# Reading a Binding Site Through Side-Chain Replacements: A Minibinder on a PASTA Domain Protein

The target is a PASTA domain-containing protein from the bacterial family Geodermatophilaceae, and the sequence shown may be only one domain of it. PASTA domains are best known from bacterial proteins that sense or build the cell wall.

Target sequence: MQAVGLIPTYLRTIDDLYLEPSRSLDDIYDVAVAPEATAEATAIETFRAQGYRQVGRSQLVTTSASSVDLTNDPAASPSPVLPNVVVTACVDVSQVQAIDQSGTSVVPPDRPRYLVQRLTVVNTNYPDATSWRVSAAPNAQAQSCDG

The site combines two kinds of surface. Its helices offer Leu25, Asp26, Tyr29, Thr38, Ala41 and Glu45. Its loops offer Val33, Ala34, Asn72, Pro74, Ala75, Pro78, Pro80, Leu82, Thr124, Asn125 and Tyr126. Much of this is greasy or flat, with polar groups at Asp26, Asn72 and the stretch from Thr124 to Asn125.

The binder is a helical minibinder of 94 residues, and its first helix lies along the site.

Starting sequence: SLKKKELEHELQVAIQVMRKAKEDGKSEEERKELYSQAFERLFNAADKLNIEIDEEIKKKIFDKIREMLGDLFSEDELQEIFDVFEEVLEEFNN

The predicted pose of the binder on its target:
Amino acid sequence: MQAVGLIPTYLRTIDDLYLEPSRSLDDIYDVAVAPEATAEATAIETFRAQGYRQVGRSQLVTTSASSVDLTNDPAASPSPVLPNVVVTACVDVSQVQAIDQSGTSVVPPDRPRYLVQRLTVVNTNYPDATSWRVSAAPNAQAQSCDG
Amino acid sequence: SLKKKELEHELQVAIQVMRKAKEDGKSEEERKELYSQAFERLFNAADKLNIEIDEEIKKKIFDKIREMLGDLFSEDELQEIFDVFEEVLEEFNN
């Protein structure tokens, strides 16, 4: 439950970073860790370098936890195994636009309304409730949240 | 910075190795091996991020270790961790 509760904060943080070009990318580490934090920071950096800015915000429609694994083996090889929860989130992006310096939208006009994300949420200091972070967030465009 | 934030999370994982080794009742020999492996991972991460472990960064790492483990580890047990840190750092830099 604590891990699922992170999802709204994660989405708001990402939106804030895309909306506000002067906002520090360090904020991503309040809600994410590598590799997701690195990938997202790079994506936002690239977006800003093109002179784009976001208008509007994403809206969370549904979340559900599809797995919970509280195995905590930080010494595991080749990589740490940390407590993790996989959350499927359906996000409505219909109010989200990206505009260039002239104010012209760079979003394809036929972009599907929804984005389905499969977020891996890990805890780097289990059981501390404030240490849940998104480590991966692969996504796919969708015509509806119903699957 | 983004790099220092990423290293901080790597340090938290290393500290979890130390906490779990004590909670699991590992022997002194087992703990030192686990600590060595955790610090090697941390130093490799720092190197990949182009962060030098100078005296300032070392102090921040030790402060964080004391902050997160001080309720569970005695001063002698913390010194064991710091001694392993120094040994691994010396080897890493050579």

Structures and outcomes alike are computed, not measured: they are a structural model's likely but unverified predictions, and whether any design really binds is unknown. Each variant below is compared with the parent sequence, meaning the best design so far.

## Val13 to Leu, with Ile81 to Ala

Problem: Binder residue 13 is in helix 1 and residue 81 is in helix 4. The first replacement lengthens a greasy side chain, and the second trims one down to a methyl group. What does the pair do?

Solution: The pair is predicted to be advantageous, and both replacements enter the parent sequence. Val13 packs against target Pro80, whereas Leu13 reaches Leu82. Residue 81 has no steady target contact before or after. Nearby, Gln12 gains packing on Thr124, while Glu6 loses its contacts with Tyr29 and Ala34. Leucine's larger greasy surface probably suits Leu82, but the two replacements are not tested separately, so the credit stays shared.

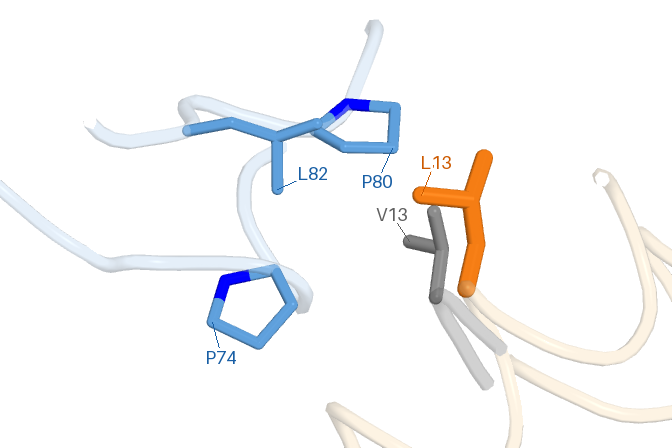
Close-up of Val13 to Leu, with the old side chain in gray, the new one in orange, and target residues Pro74, Pro80 and Leu82 in blue. Here and below, any dashes link polar atoms that lie close in one sampled model; the text follows the consensus of the predictions, so the two can differ.

## Val17 to Ala

Problem: Residue 17 is one helical turn beyond residue 13. Alanine keeps the greasy character but gives up bulk. Is greasy enough, or does size matter too?

Solution: This replacement is predicted to be severely damaging, and the parent sequence stands. Val17 packs on target Pro74 and Ala75; Ala17 keeps only Ala75. Gln12 also loses its packing on Thr124, and the Arg41 side chain trades hydrogen bonds to the backbone of Pro74 and Ala76 for one to the backbone of Pro78. A likely reason is that alanine is too small to cover the proline.

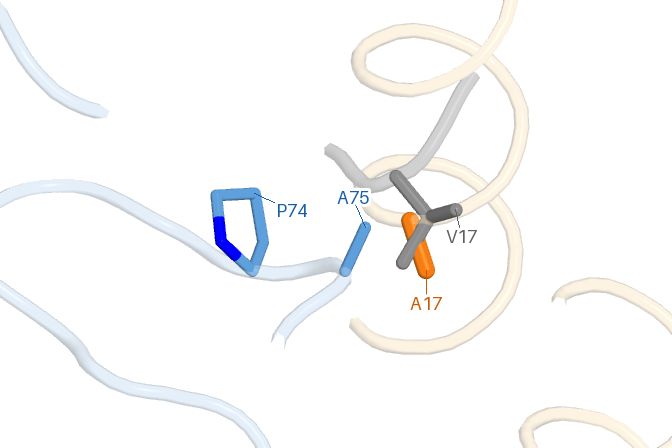
Close-up of Val17 to Ala, with target residues Pro74 and Ala75.

## Glu90 to Ala

Problem: Residue 90 is in helix 4, near the end of the chain. Alanine removes a negative charge there. Does the target notice?

Solution: The change is predicted to be tolerated, with essentially no effect, and it is not carried forward. Neither Glu90 nor Ala90 has a steady target contact. Leu13 does pick up packing on Pro80 in this model, but the outcome does not move with it. The simplest inference is that the side chain at 90 is too remote to matter to the site.

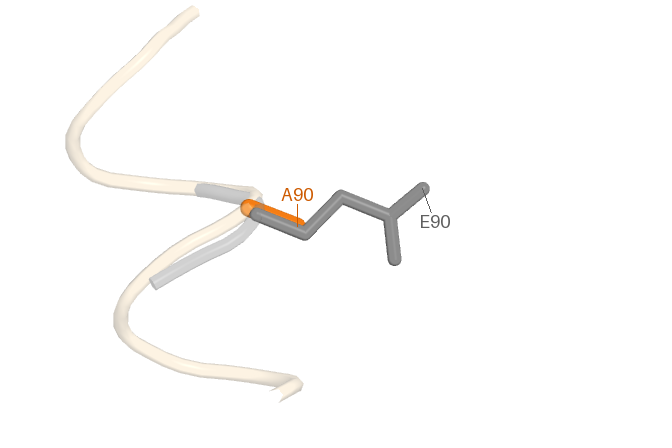
Close-up of Glu90 to Ala, where no target residue is close enough to be drawn.

## Leu2 to Met

Problem: Residue 2 opens helix 1. Leucine and methionine are both greasy and similar in size, but one is branched and the other is a flexible, unbranched chain. Are they interchangeable here?

Solution: Not according to the model: methionine is predicted to be damaging, and Leu2 stays in the parent sequence. Leu2 packs on target Leu25, Tyr29 and Ala41, and its backbone hydrogen-bonds to Asp26. Met2 retains the backbone bond and the packing on Leu25 and Tyr29 but loses Ala41. The lost contact may explain the drop, since so little else changes.

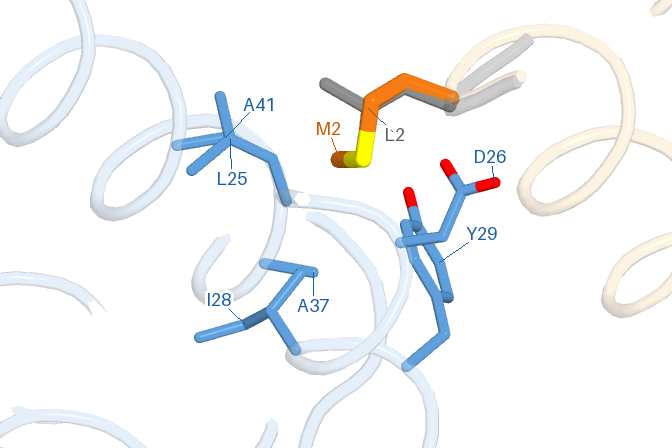
Close-up of Leu2 to Met, with target residues Leu25, Asp26, Ile28, Tyr29, Ala37 and Ala41.

## Arg19 to Lys

Problem: Residue 19 is in the second half of helix 1. Arginine and lysine carry the same positive charge on differently shaped side chains. Can so conservative a swap register at all?

Solution: It can. The replacement is predicted to be advantageous, and Lys19 joins the parent sequence. Arg19 has only marginal contact with target Asn125, while Lys19 forms a hydrogen bond to it. Leu13 also gains packing on Pro80, next to its contact with Leu82. Because the charge is the same in both, the new polar contact is the more likely source of the gain.

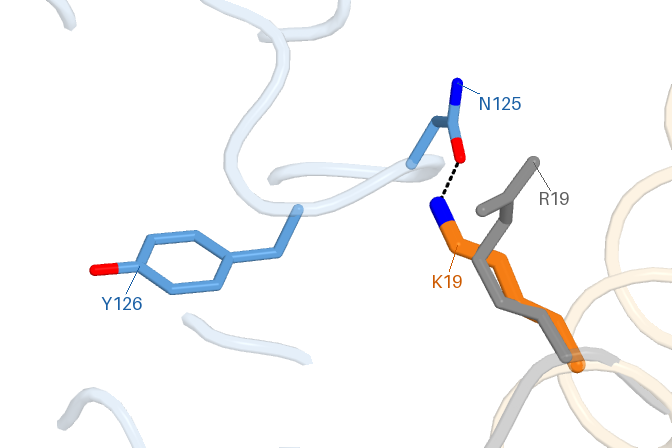
Close-up of Arg19 to Lys, with target residues Asn125 and Tyr126.

## Lys48 to Glu

Problem: Residue 48 is in helix 2. Here a positive charge becomes a negative one, about as sharp a change as a surface position can undergo. How much does it cost or earn?

Solution: Almost nothing either way: the reversal is predicted to be tolerated, and the parent sequence keeps Lys48. Neither side chain has a steady contact with the target. By inference, even a full change of charge has little influence from this distance.

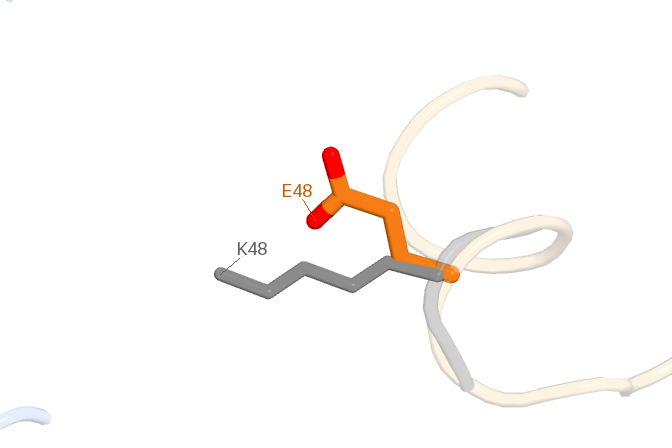
Close-up of Lys48 to Glu, where no target residue is close enough to be drawn.

## Gln16 to Ile

Problem: Residue 16 is in the middle of helix 1. Isoleucine exchanges a polar amide for a branched, greasy side chain. Would more grease help on a surface rich in prolines?

Solution: It is predicted to be severely damaging, and Gln16 remains. Gln16 packs on target Pro74, Thr124 and Asn125 and hydrogen-bonds to Asn125. The model does not place Ile16 with confidence, so its contacts cannot be read. One thing is certain from chemistry alone: isoleucine's side chain cannot make a hydrogen bond, and that loss probably contributes.

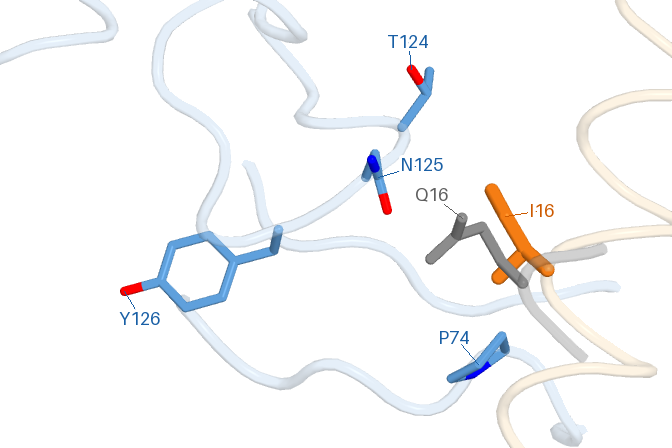
Close-up of Gln16 to Ile, with target residues Pro74, Thr124, Asn125 and Tyr126.

## Glu6 to Val

Problem: Residue 6 is in the first turns of helix 1. Valine removes a negative charge and puts a compact greasy group in its place. Which does this part of the target prefer?

Solution: Valine is predicted to be damaging, so Glu6 is retained. The contacts explain little. Glu6 only grazes target Tyr29 and Thr38, and Val6 only grazes Tyr29. A light touch on Thr38 disappears, which seems a small loss for the size of the effect.

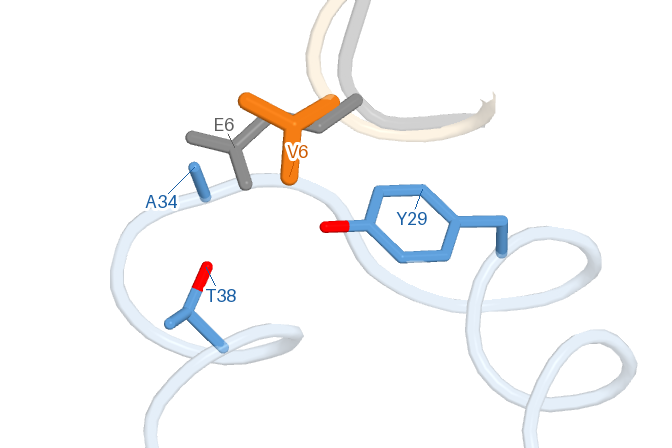
Close-up of Glu6 to Val, with target residues Tyr29, Ala34 and Thr38.

## His9 to Thr, with Val17 to Tyr

Problem: Both residues are in helix 1. One replacement shrinks an aromatic ring to a small polar group; the other enlarges a compact greasy side chain into a big aromatic one. Can the two balance out?

Solution: Together they are predicted to be severely damaging, and neither is kept. In the parent sequence His9 packs on target Val33, and Val17 packs on Pro74 and Ala75. Neither new side chain is placed confidently, so the model does not show what replaces those contacts. Nor can the blame be divided. Alanine also fails at 17, so tyrosine's size may be a problem in the other direction, but this pair cannot prove it.

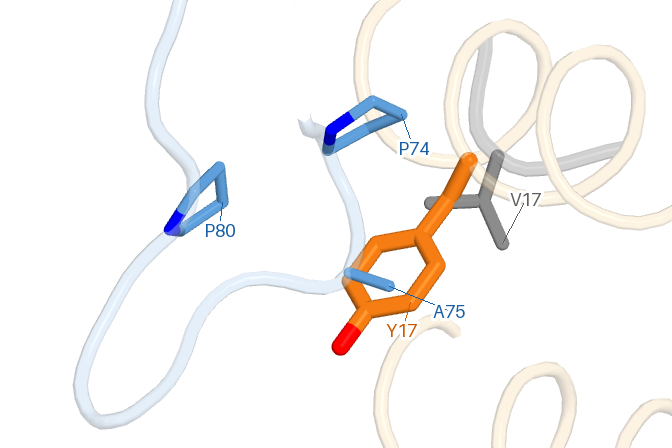
Close-up of Val17 to Tyr, with target residues Pro74, Ala75 and Pro80.

## Lys20 to Glu

Problem: Residue 20 is in helix 1, one turn after residue 16. Glutamate reverses its charge. Does the target care about the sign?

Solution: The reversal is predicted to be severely damaging, and Lys20 stays. Lys20 packs on target Asn72 and Pro74. Glu20 still packs on Pro74 and even gains a hydrogen bond to Asn72. Elsewhere, however, Gln12 loses its side-chain hydrogen bond to the backbone of Thr124, Leu13 loses Pro80, and Gln16 loses its packing on Thr124. The new bond evidently does not compensate, perhaps because the positive charge itself is favorable here.

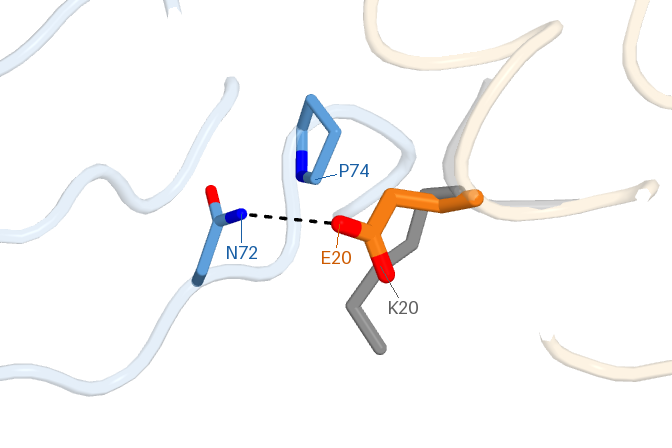
Close-up of Lys20 to Glu, with target residues Asn72 and Pro74.

## Gln12 to Asp, with Arg41 to Val

Problem: Residue 12 is in helix 1 and residue 41 in helix 2. The first replacement gives a shorter, negatively charged side chain; the second turns a long positive one into a small greasy one. What follows?

Solution: The pair is predicted to be severely damaging, and the parent sequence is unchanged. Gln12 packs on target Thr124 and hydrogen-bonds to its backbone, while Arg41 packs on Pro80. Neither Asp12 nor Val41 is placed with confidence. Both new side chains are shorter, so reduced reach is a plausible reason, but the two effects cannot be separated.

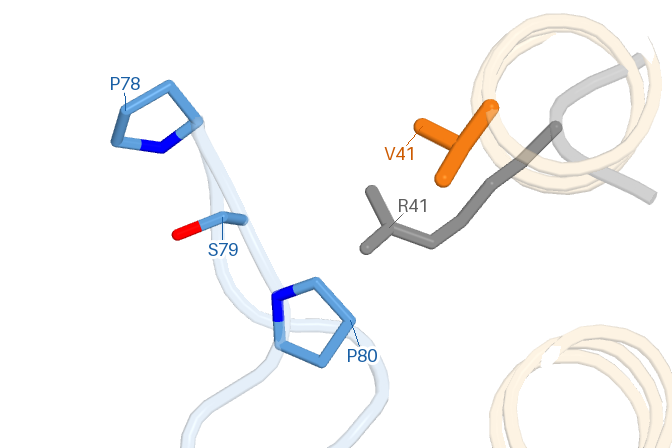
Close-up of Arg41 to Val, with target residues Pro78, Ser79 and Pro80.

## Ser1 to Lys, with Leu2 to Arg

Problem: These neighbors begin the chain, just before and at the start of helix 1. Two positive charges arrive together, near a target surface that includes Asp26 and Glu45. Is that attraction worth having?

Solution: The pair is predicted to be severely damaging, and neither replacement is kept. Arg2 does form a salt bridge with Glu45, and it keeps the backbone bond to Asp26 and the packing on Tyr29 and Ala41. It loses Leu25. Lys1 packs on Asp26 but no longer makes the backbone hydrogen bond that Ser1 makes. Glu6 gains contacts with Tyr29 and Thr38. Losing greasy contact at Leu25 may outweigh the new charge pairing, though the contacts alone do not account for so large a drop.

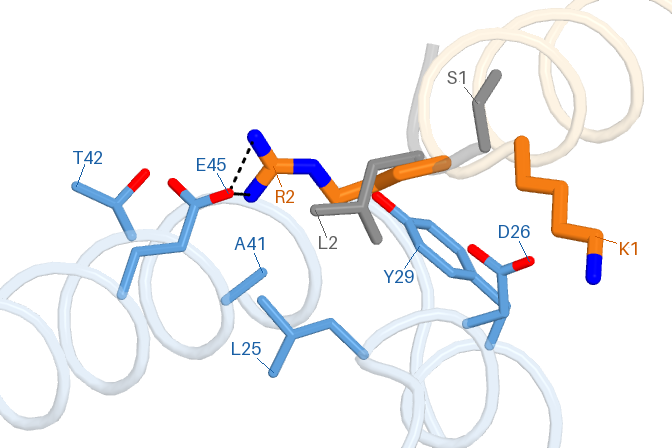
Close-up of Leu2 to Arg and Ser1 to Lys, with target residues Leu25, Asp26, Tyr29, Ala41, Thr42 and Glu45.

## Leu13 to Ala

Problem: Residue 13 returns, this time alone. Alanine cuts the leucine back to a methyl group. How much depends on that side chain?

Solution: A great deal, it seems: the replacement is predicted to be severely damaging, and Leu13 stays. Leu13 packs on target Pro80 and Leu82. Ala13 merely brushes Pro74 and Pro80. Lost greasy surface is the likely reason.

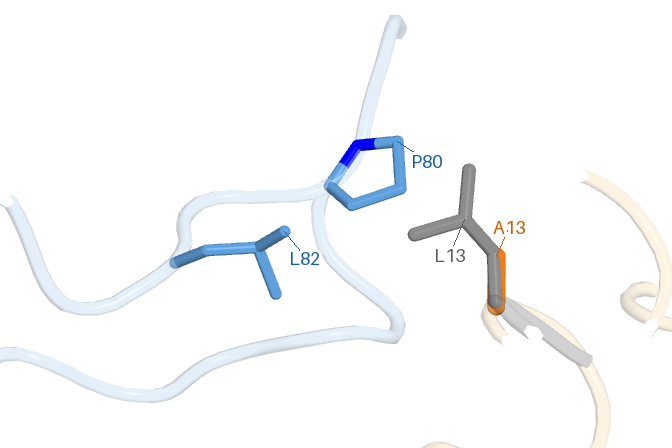
Close-up of Leu13 to Ala, with target residues Pro80 and Leu82.

## Gln12 to Glu, with Lys20 to Tyr

Problem: Both residues are in helix 1. Glutamate nearly matches glutamine in shape but adds a negative charge, while tyrosine gives up lysine's charge for an aromatic ring. Does the combination suit a site with several prolines?

Solution: It is predicted to be severely damaging, and the parent sequence holds. Tyr20 packs on target Pro74 and Ala75 but loses Asn72. Glu12 hardly meets Thr124, where Gln12 packs and hydrogen-bonds to the backbone. Farther away, the Ser1 backbone bond to Asp26 is lost, as are Leu2's packing on Ala41 and Leu13's on Pro80; His9 gains Tyr29. Weaker polar contact at Thr124 is one likely factor, but the shares of the two replacements remain unknown.

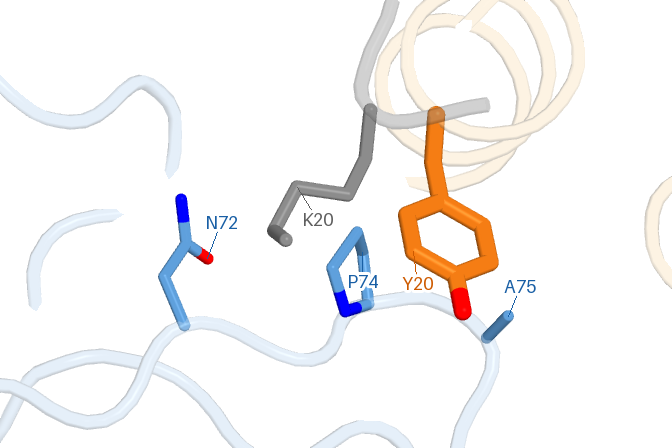
Close-up of Lys20 to Tyr, with target residues Asn72, Pro74 and Ala75.

## Lys5 to Gln, with Lys19 to Glu

Problem: Two lysines of helix 1 change at once, one to a neutral amide and the other to a negative charge. Can the helix spare them?

Solution: The pair is predicted to be severely damaging, and both lysines stay. Lys5 packs on target Asp26 and Tyr29, and Lys19 hydrogen-bonds to Asn125. The model gives no reliable position for either new side chain. Removing positive charge near Asp26 could plausibly hurt, but the result belongs to the pair.

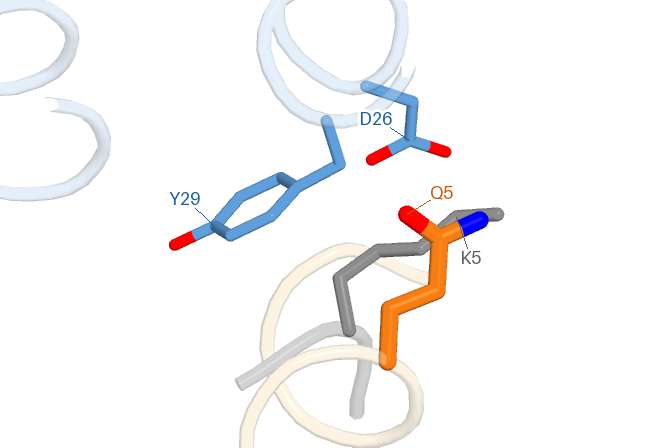
Close-up of Lys5 to Gln, with target residues Asp26 and Tyr29.

## His9 to Tyr

Problem: Residue 9 is considered again, now by itself. Tyrosine is also aromatic, but larger than histidine. Is there room for it?

Solution: Apparently so: the replacement is predicted to be advantageous, and Tyr9 enters the parent sequence. His9 packs on target Val33 alone, while Tyr9 packs on Val33, Ala34 and Thr124. The bigger ring probably helps by covering more of the surface.

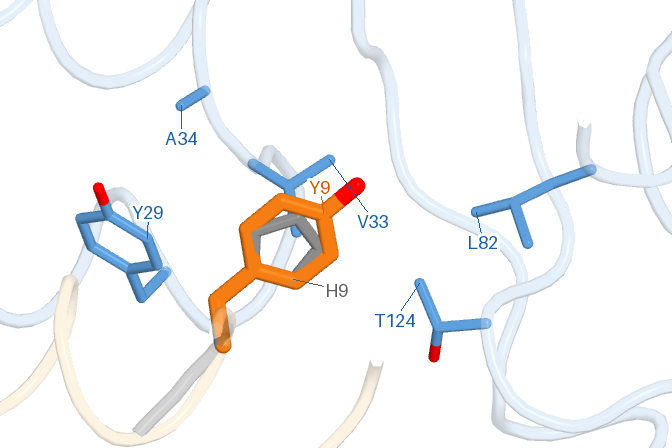
Close-up of His9 to Tyr, with target residues Tyr29, Val33, Ala34, Leu82 and Thr124.

## Ser1 to His, with Tyr9 to Met

Problem: One replacement puts a ring at the start of the chain, and the other removes a ring from the middle of the site. Methionine is greasy and flexible; can it stand in for tyrosine?

Solution: The pair is predicted to be severely damaging, and neither change is kept. Met9 packs on target Tyr29, Val33 and Thr124, gaining Tyr29 but losing Ala34. His1 scarcely meets Asp26, and the backbone bonds to Asp26 from residues 1 and 2 both vanish. Those lost polar contacts may matter as much as the lost ring; the pair does not say which dominates.

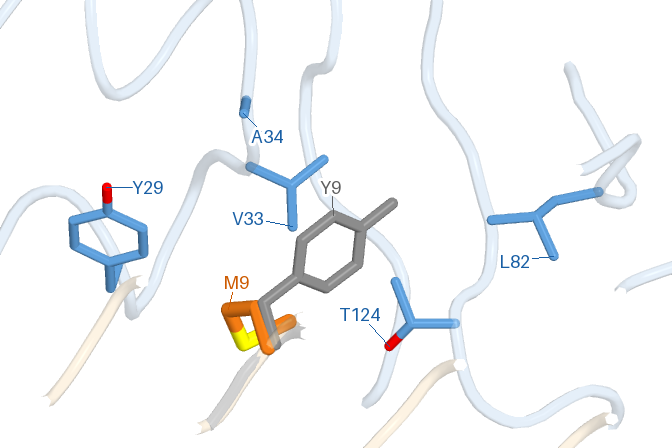
Close-up of Tyr9 to Met, with target residues Tyr29, Val33, Ala34, Leu82 and Thr124.

## Gln16 to Lys

Problem: Position 16 comes up once more. Lysine is polar like glutamine, but longer and positively charged. Is polarity the only requirement?

Solution: Evidently not, since lysine is predicted to be severely damaging and Gln16 remains. Gln16 packs on target Pro74, Thr124 and Asn125, and its side chain hydrogen-bonds to Asn125 and to the backbone of Thr124. Lys16 has no dependable modelled position. Isoleucine fails here too, so a neutral side chain that can hydrogen-bond is the inference that fits both.

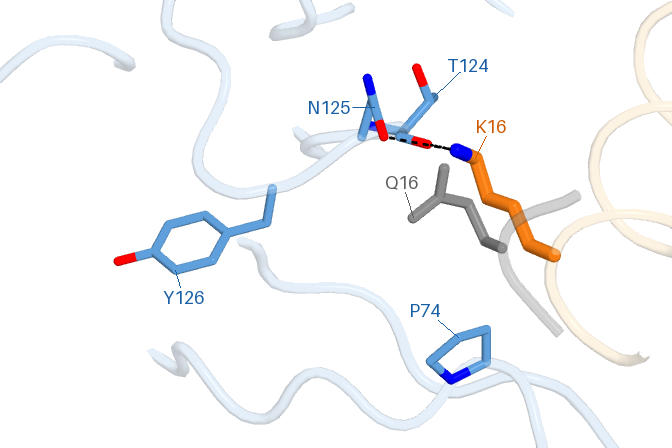
Close-up of Gln16 to Lys, with target residues Pro74, Thr124, Asn125 and Tyr126.

## The final design

The best design is the last parent sequence, which carries Val13 to Leu, Ile81 to Ala, Arg19 to Lys and His9 to Tyr. It is predicted to be far better than the starting design, with a confidently modelled interface.

Final sequence: SLKKKELEYELQLAIQVMKKAKEDGKSEEERKELYSQAFERLFNAADKLNIEIDEEIKKKIFDKIREMLGDLFSEDELQEAFDVFEEVLEEFNN

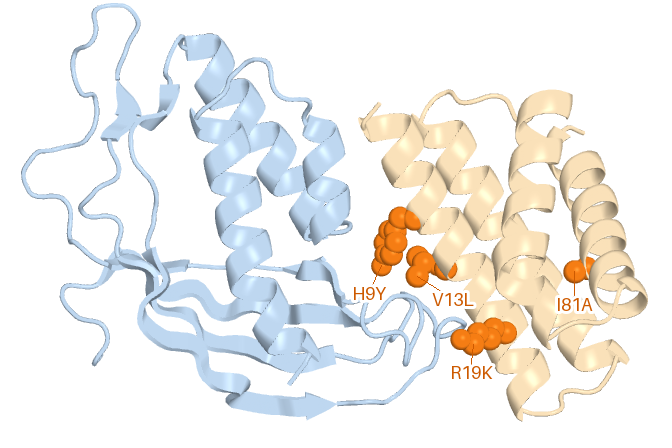
The whole final complex, with the target in pale blue, the binder in pale orange, and the side chains that differ from the start as orange spheres.

## What this target wants from a binder

The predictions favor a first helix that carries most of the interface, with a different chemistry at each contact. Greasy side chains of the right size belong at three positions: leucine at 2 for Leu25, Tyr29 and Ala41; leucine at 13 for Pro80 and Leu82; and valine at 17 for Pro74 and Ala75. Alanine is too small at 13 and 17, and even methionine falls short at 2. At 9, the predictions favor tyrosine over histidine.

Polar positions are just as particular. Glutamine at 16 serves Thr124 and Asn125 better than isoleucine or lysine. Lysine at 19 is preferred to arginine, and lysine at 20 to glutamate. Glutamate at 6 is preferred to valine, for reasons the contacts leave unclear.

Other lessons are provisional, because the changes came in pairs: keeping serine at 1, lysine at 5, glutamine at 12 and arginine at 41 is the cautious choice. The benefit of alanine at 81 is likewise unproven. Positions 48 and 90, away from the target, appear free to vary.

What to avoid, then, is trimming the greasy contacts, reversing the charge at 20, or trusting a single new bond to make up for losses elsewhere. Glu20 and Arg2 each gain a polar contact with the target, yet both variants are predicted to be much worse.